# Fitting a minibinder to a bacterial Post-SET domain-containing protein

How can a helical binder grip a surface where greasy side chains lie among polar groups and exposed backbone? That is the problem posed by this site of strands and loops on a bacterial Post-SET domain-containing protein. Covering a hydrophobic group is usually favorable, but covering a polar one costs hydrogen bonds to water.

The target sequence: MIYPYELETGKGYPGEKDFTVNHCEIQGDGIYTKRPFKKGEMVARMTGIAVPYILQHTLQITPNLHLYDPHFSGLLLHSCDPLVCLDMNKLEIWALQDIAEGEALTMDYASTEDILFKQFPCACGSVNCRKWITGRKEPINEMGRKYLADLERKCG

The starting minibinder, 92 residues long: GKVEQAKEILEEIIEKAIENGFDFEEDGISYEEVMDALDEVLEELGYSEEDEEELTQDEIDEILSVLVIKLLLKFGSKAKKLADFIAEYMRQ

In silico complex, binder last:
């Protein structure tokens, strides 16, 4: 059971048939598929509660309004080359590419978040990986500057 | 009671929104649709018109938190401006 409570059937809310919560060693718990999805398919409808501040497991709806969902949507992992995008006007998750069974659902956190709850290092492996992940309207913090400097020395 | 208090709170939020330029006709959502959504939220959360007690702050936050999501699910972007005013109320 993805949510600890019942949700309306037939509306696209995520369930155990299509998804499972598994541990990602790098990013913590994540959402993994149990069936494939085609590019352009709606993957799931989002739900939760609205809060006026940023917490772990929130997704920005507007700069002042965030969806809190610690059970599904807030567990989506980050990738700089993501599998899904989120429509925060309709609260829907859509496949950006074909998604195989057993894949971790990934979004680009900077596509929705102006400011992250916590900035973090990324090793998603994409060609255009940003290495350090921030929201789209905040500067890299001191930990990020140190991380990137250390990474350049190791690779240099 | 709690049901009447919830309606008064939402009406207060709507009044402040209108004072700050919110316009139901411009956004394409009606007062009746918003109040109907509140009635649905109150029923889903188990509030009754027979409740004589006042809402606690936690109950108000829960009602408004659920209401915002219901409005967005029903009306999408049409509800975003009102949702921002509800969020402003929740911050005080």
């Amino acid at each position: 059971m993805i949510y600890p409570y019942e949700l309306e059937t037939g509306k696209g809310y995520p369930g155990e048939k299509d998804f499972t919560v598994n541990h990602c060693e790098i990013q913590g718990d994540g959402i993994y598929t149990k069936r494939p999805f085609k590019k352009g398919e709606m993957v799931a409808r989002m739900t939760g509660i609205a809060v006026p501040y940023i917490l772990q497991h929130t997704l920005q709806i507007t700069p002042n309004l965030h969806l809190y969902d610690p059970h599904f949507s807030g567990l989506l992992l980050h990738s700089c080359d993501p599998l899904v995008c989120l429509d925060m006007n309709k609260l829907e998750i859509w496949a950006l590419q074909d998604i195989a069974e057993g894949e971790a659902l990934t979004m680009d956190y900077a596509s929705t978040e102006d400011i992250l709850f916590k900035q973090f290092p990324c090793a998603c492996g994409s060609v255009n990986c940003r290495k350090w992940i921030t929201g789209r309207k905040e500067p890299i913090n001191e930990m990020g500057r140190k991380y990137l400097a250390d990474l350049e020395r190791k690779c240099g | 009671g709690k049901v009447e208090q919830a309606k008064e709170i939402l009406e207060e939020i709507i009044e402040k929104a209108i004072e700050n330029g919110f316009d139901f006709e411009e956004d394409g959502i009606s007062y009746e649709e918003v109040m109907d959504a509140l009635d649905e939220v109150l029923e889903e959360l188990g509030y009754s018109e027979e409740d004589e007690e006042e809402l606690t702050q936690d109950e108000i936050d829960e009602i408004l938190s659920v209401l915002v999501i219901k409005l967005l699910l029903k009306f999408g972007s049409k509800a975003k401006k009102l949702a921002d005013f509800i969020a402003e109320y929740m911050r005080q």

All structures and binding effects described here are computed, and none was measured. The binder meets the target with helices 3 and 4. Each variant makes one or more swaps in the running best, which is initially the starting design.

## 1. L73→Q

Binder L73, in helix 3, rests against target R45 and L91. What happens when glutamine takes its place?

Predicted affinity rises, and this variant becomes the running best. Q73 hydrogen-bonds to target Y13, T47 and the backbone of M46. Its amide probably satisfies polar groups that leucine cannot.

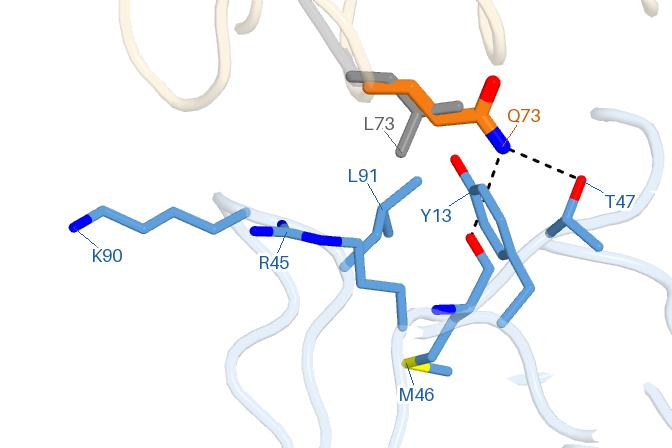
L73→Q is shown with the old side chain in gray, the new one in orange, and target residues, including Y13, M46 and T47, in blue. Each close-up shows one of several predicted models, with close polar atoms joined by dashes; the description keeps to bonds found in a majority of the models.

## 2. I69→E + D84→L

In helix 3, I69 contacts target G48, I49, A50, L67 and L91, while D84 in helix 4 hydrogen-bonds to target T62. What follows from adding a charge at one position and removing it at the other?

The predicted loss is large, and the binder cannot be placed reliably. A carboxylate may suit the surroundings of I69 poorly, and leucine cannot make the bond to target T62. Either swap could be responsible.

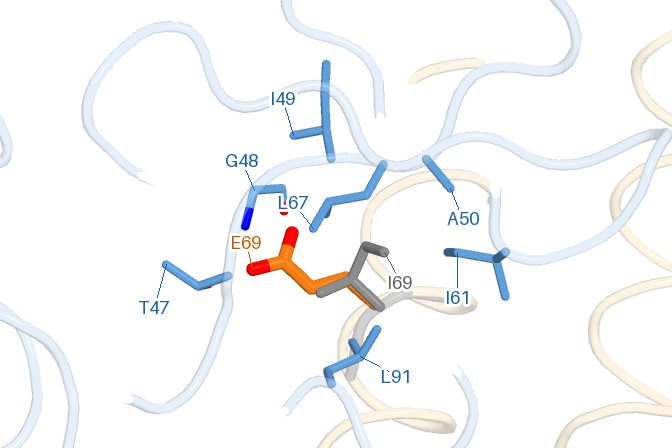
I69→E is overlaid on the earlier design's pose, near target I49, A50, L67 and L91.

## 3. I69→K + A87→L

I69 covers that same largely hydrophobic patch, and A87 in helix 4 touches target L65. How do lysine and leucine fare in their places?

This variant is expected to be a much weaker binder, and no dependable model of the complex emerges. Leucine may crowd the space beside target L65, but this pair alone cannot separate the two effects.

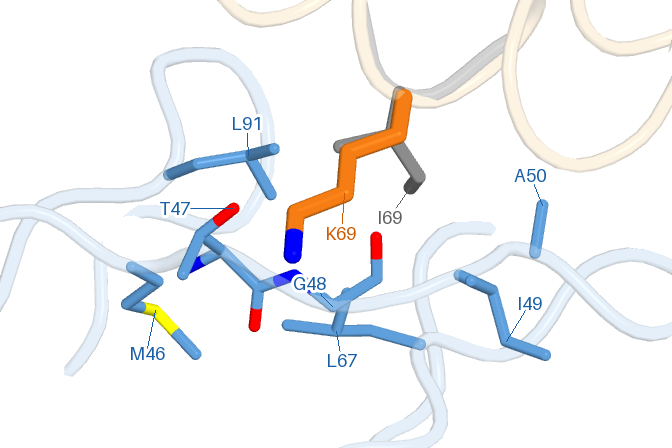
I69→K is set on the earlier design's pose, beside target G48, I49, A50 and L91.

## 4. Q73→K

Binder Q73 hydrogen-bonds to target Y13, T47 and the M46 backbone. How does lysine compare?

Predicted affinity is lower. K73 bonds to target Y13 and T47 and leans on the tyrosine, but the backbone bond disappears, as does the contact between binder L72 and target L91. An amide, which both donates and accepts hydrogen bonds, may fit here better than an amine that only donates.

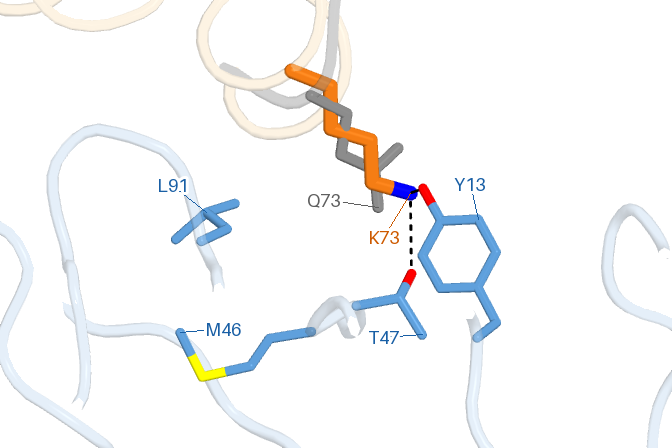
Q73→K appears with target Y13, M46, T47 and L91.

## 5. I69→K + A83→V

I69 still lies against target G48, I49, A50, L67 and L91, while A83 in helix 4 only grazes target L65. What does lysine do when paired with valine at 83?

The pair brings a predicted gain and is carried forward. K69 hydrogen-bonds to the backbone of target G48 and touches target L91, while V83 brushes target T62 and L65. Binder D84 gains a bond to target N64. Binder S65 trades its backbone-to-backbone bond with target A50 for packing, and Q73 loses its bond to target M46.

Lysine's long stem may preserve some hydrophobic contact while its tip reaches a carbonyl, though neither swap can be credited alone. Because K69 is tolerated here, A87→L becomes the likelier cause of the loss in variant 3.

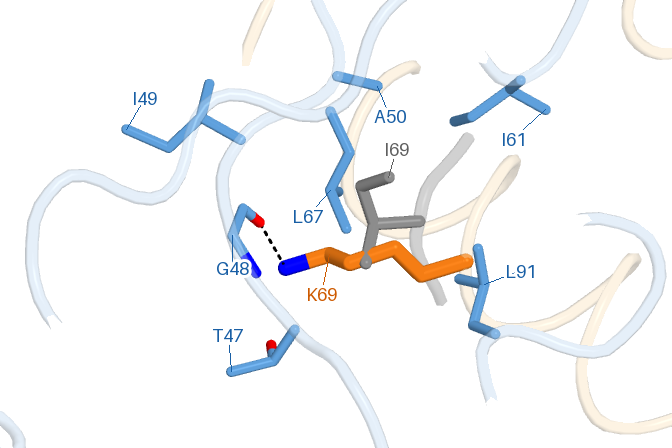
I69→K is drawn among target residues including G48, A50, L67 and L91.

## 6. L72→F

L72, in helix 3, nestles against target I61, N89 and L91. What is the effect of an aromatic ring here?

Predicted affinity falls sharply, leaving no trustworthy binding arrangement. Both side chains are hydrophobic, so the ring is probably too large or too rigid for the space.

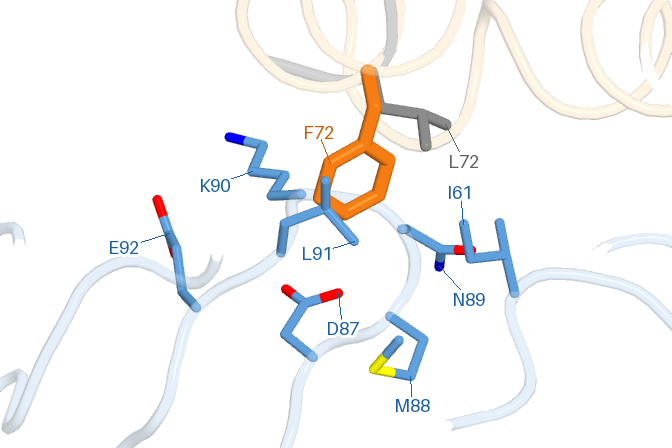
L72→F is overlaid on the earlier design's pose, near target I61, N89 and L91.

## 7. S77→P + K80→Q

In helix 4, S77 touches target N89, and K80 hydrogen-bonds to that residue and to the backbone of target I61. How does the design respond to proline and glutamine?

It becomes a far poorer predicted binder, with an uncertain position on the target. Proline may disturb the helix, or the shorter, neutral glutamine may miss lysine's partners.

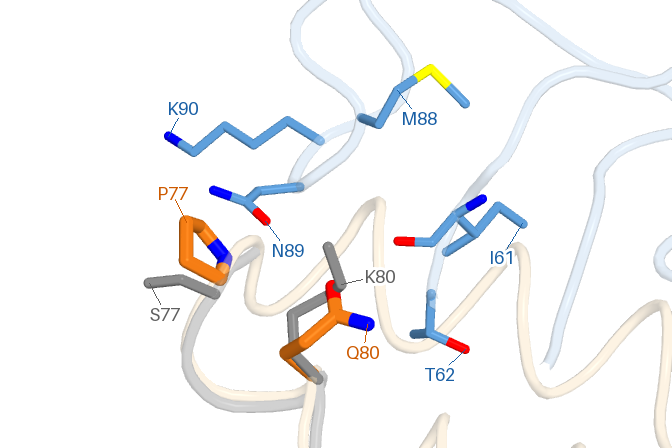
S77→P + K80→Q is set on the earlier design's pose, beside target I61, T62 and N89.

## 8. L72→I + V83→T

Binder L72 contacts target I61, N89 and L91, and V83 lightly touches target T62 and L65. What comes of two swaps that roughly preserve size?

A large predicted loss results, and the complex cannot be modelled with confidence. Isoleucine branches closer to the backbone and may fit poorly where leucine sits, although threonine's added polarity could also matter.

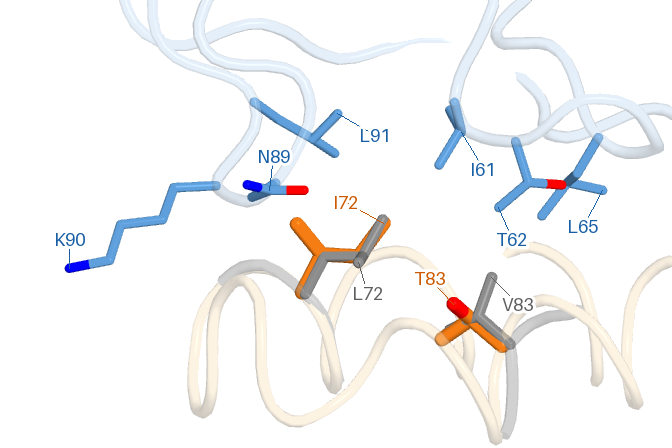
L72→I + V83→T is superimposed on the earlier design's pose, with target I61, T62, L65 and L91.

## 9. E88→M + R91→F

In helix 4, E88 has no steady partner on the target, while R91 lies against target P52 and hydrogen-bonds to target N64. What if both become hydrophobic?

Predicted affinity is much lower, and no reliable placement is found. Phenylalanine cannot supply arginine's hydrogen bonding, which is a plausible cause, but methionine may contribute too.

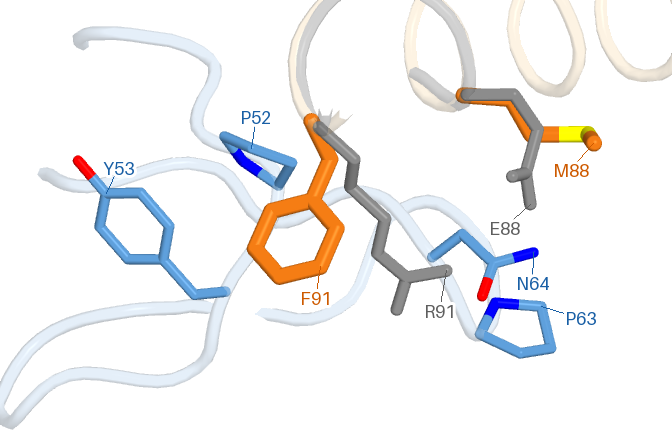
E88→M + R91→F is overlaid on the earlier design's pose, near target P52, Y53, P63 and N64.

## 10. V66→A + K74→E

Neither V66 nor K74, both in helix 3, makes lasting contact with the target. What do alanine and glutamate do there?

The variant is expected to be a stronger binder and becomes the running best. Neither new residue holds a steady contact either, so the interface contacts do not explain the gain.

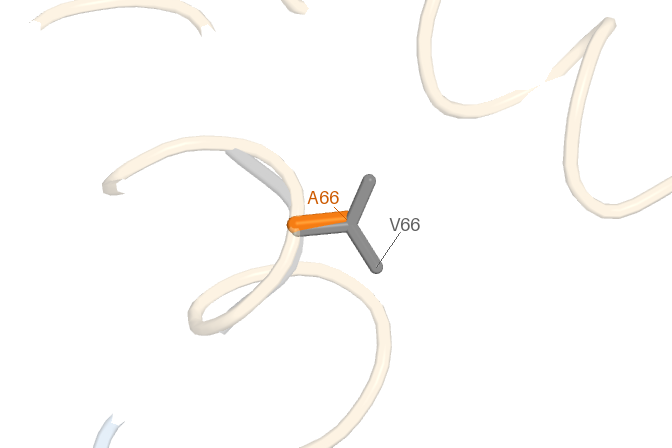
V66→A is shown with no target residue close enough to be drawn.

## 11. K69→R + K80→P

Binder K69 bonds to the backbone of target G48 and touches target L67 and L91. Binder K80 lies along target I61, T62 and N89, bonding to the first and last. What happens when both lysines are replaced?

Predicted affinity falls steeply. R69 keeps the backbone bond and contacts target T47 and L91, but P80 only skims target T62 and N89, and binder S77 loses its contact. The damage probably comes mainly from proline, which removes hydrogen bonds and can distort a helix.

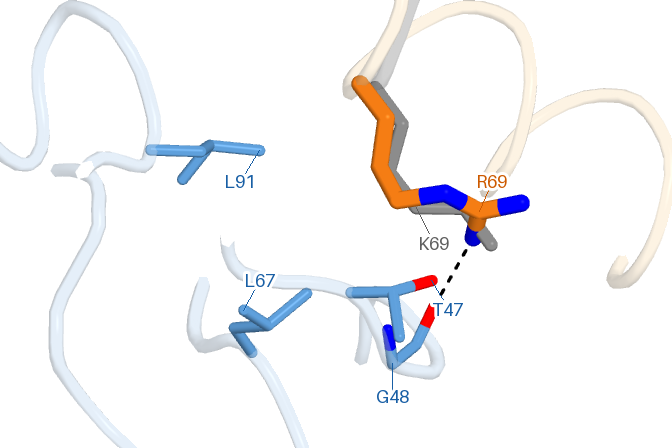
K69→R appears with target T47, G48, L67 and L91.

## 12. S65→R + A87→P

S65, in helix 3, hydrogen-bonds to the backbone of target A50, and A87 sits against target N64 and L65. How do arginine and proline compare with these small residues?

They make a much poorer predicted binder, whose bound position is unresolved. Arginine may be too bulky so close to the target strand, and proline may kink helix 4.

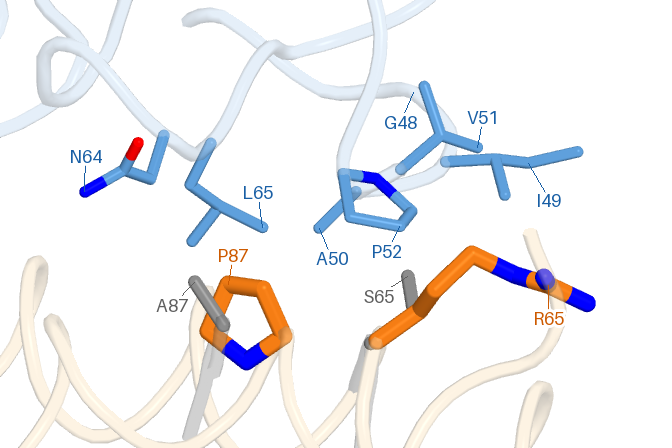
S65→R + A87→P is set on the earlier design's pose, beside target A50, P52, N64 and L65.

## 13. L72→K + A87→I

Binder L72 meets target I61, N89 and L91, while A87 meets target N64 and L65. What follows from a charge at the first position and a branched side chain at the second?

The predicted loss is large. The binder adopts a different pose in which neither new residue steadily touches the target. Burying a charge at 72, crowding at 87, or both may disfavor the earlier arrangement.

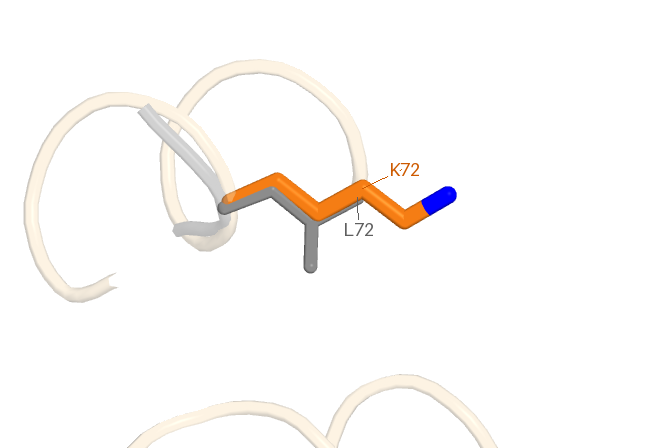
L72→K is shown with the old binder laid onto the new pose and no target residue near enough to draw.

## 14. A87→G + E88→K

A87 touches target N64 and L65, and its neighbor E88 has no lasting target contact. What comes of removing a methyl group and reversing the adjacent charge?

Predicted affinity is higher, and both swaps join the running best. G87 just grazes target P52, N64 and L65, while K88 rests on target N64. Binder V83 now presses on target L65, and D84 adds a bond to the backbone of target N64, although K69 loses some packing. Glycine may let helix 4 settle closer, but the new lysine contact could also account for the gain.

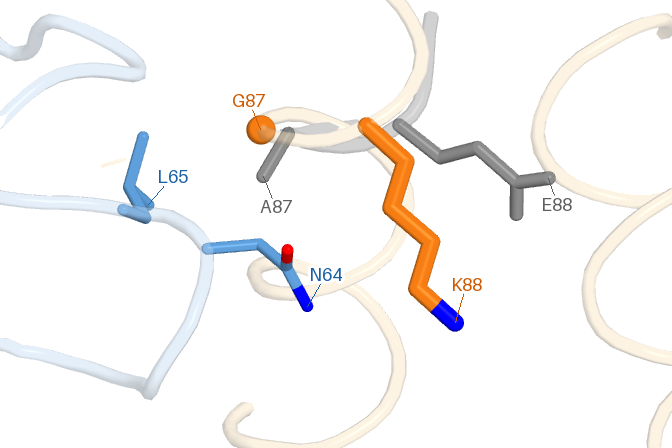
A87→G + E88→K is drawn beside target N64 and L65.

## 15. M90→Y

M90, in helix 4, lies against target P52. How does tyrosine perform beside this proline?

The variant is expected to be a weaker binder. Y90 still touches target P52, but binder R91 loses its hydrogen bond to that residue's backbone. The ring may shift the helix end, a cost apparently not repaid by new contacts from binder S65 to target I49 and from binder K69 to target T47.

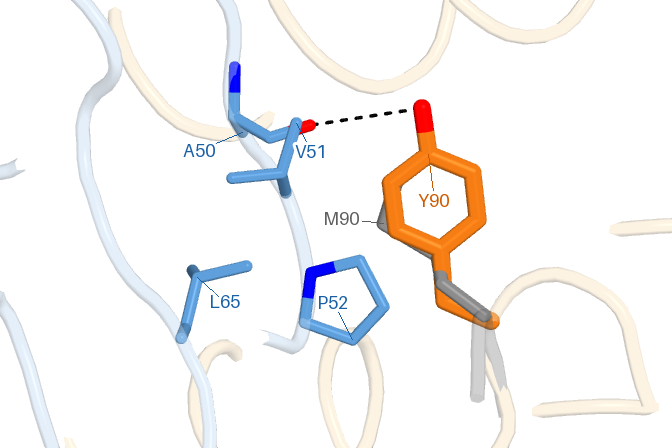
M90→Y appears with target A50, V51, P52 and L65.

## 16. K80→N + D84→A

Binder K80 hydrogen-bonds to target I61 and N89, and D84 to target T62 and N64. What happens when both side chains are shortened?

Predicted affinity falls a long way, and no convincing complex is obtained. Alanine cannot make aspartate's bonds, and asparagine probably cannot reach lysine's partners, though their separate costs are unknown.

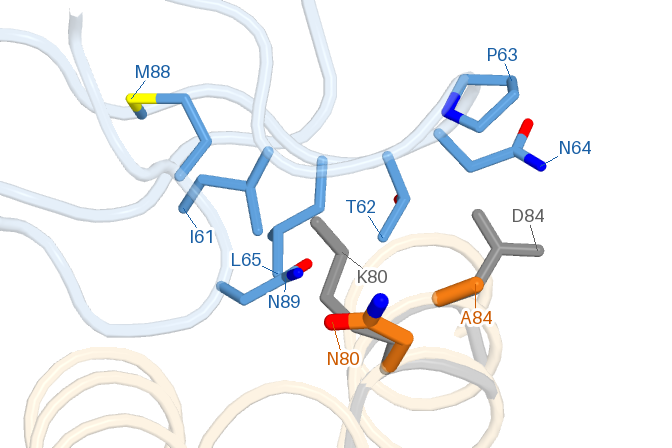
K80→N + D84→A is overlaid on the earlier design's pose, near target I61, T62, N64 and N89.

## What the target asks of a binder

The best design overall is variant 14, which carries V66→A + I69→K + L73→Q + K74→E + A83→V + A87→G + E88→K. Its predicted affinity is far higher than that of the starting design, and its interface is modelled with confidence.

Its sequence: GKVEQAKEILEEIIEKAIENGFDFEEDGISYEEVMDALDEVLEELGYSEEDEEELTQDEIDEILSALVKKLLQEFGSKAKKLVDFIGKYMRQ

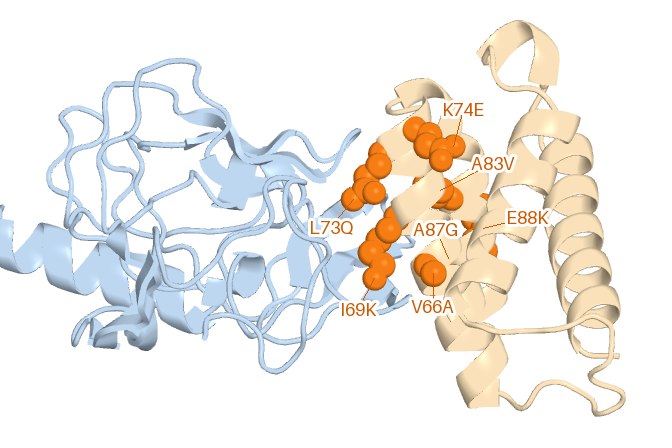
The final complex is shown with the target in pale blue, the binder in pale orange, and side chains that differ from the start as orange spheres.

On helix 3, the predictions favor a closely fitted hydrophobic center with hydrogen bonds around it. Binder V68 covers target A50 and L65, and L72 fits against target I61, N89 and L91. The small S65 and the long K69 bond to the target backbone at A50 and G48, respectively. At binder position 73, glutamine is preferred to both leucine and lysine, and in the final model it bonds to target Y13.

On helix 4, they favor keeping polar side chains that reach the target: K80 for target I61 and N89, D84 for target T62 and N64, and R91 for the backbone of target P52. Binder S77, V83, K88 and M90 add packing, and position 87 seems best kept very small.

The predictions argue most directly against phenylalanine at binder position 72, lysine at 73 and tyrosine at 90. With less certainty, because the swaps come in pairs, they also discourage other replacements for L72, glutamate at 69, bulk at 65 or 87, proline in helix 4, and removal of that helix's hydrogen-bonding side chains.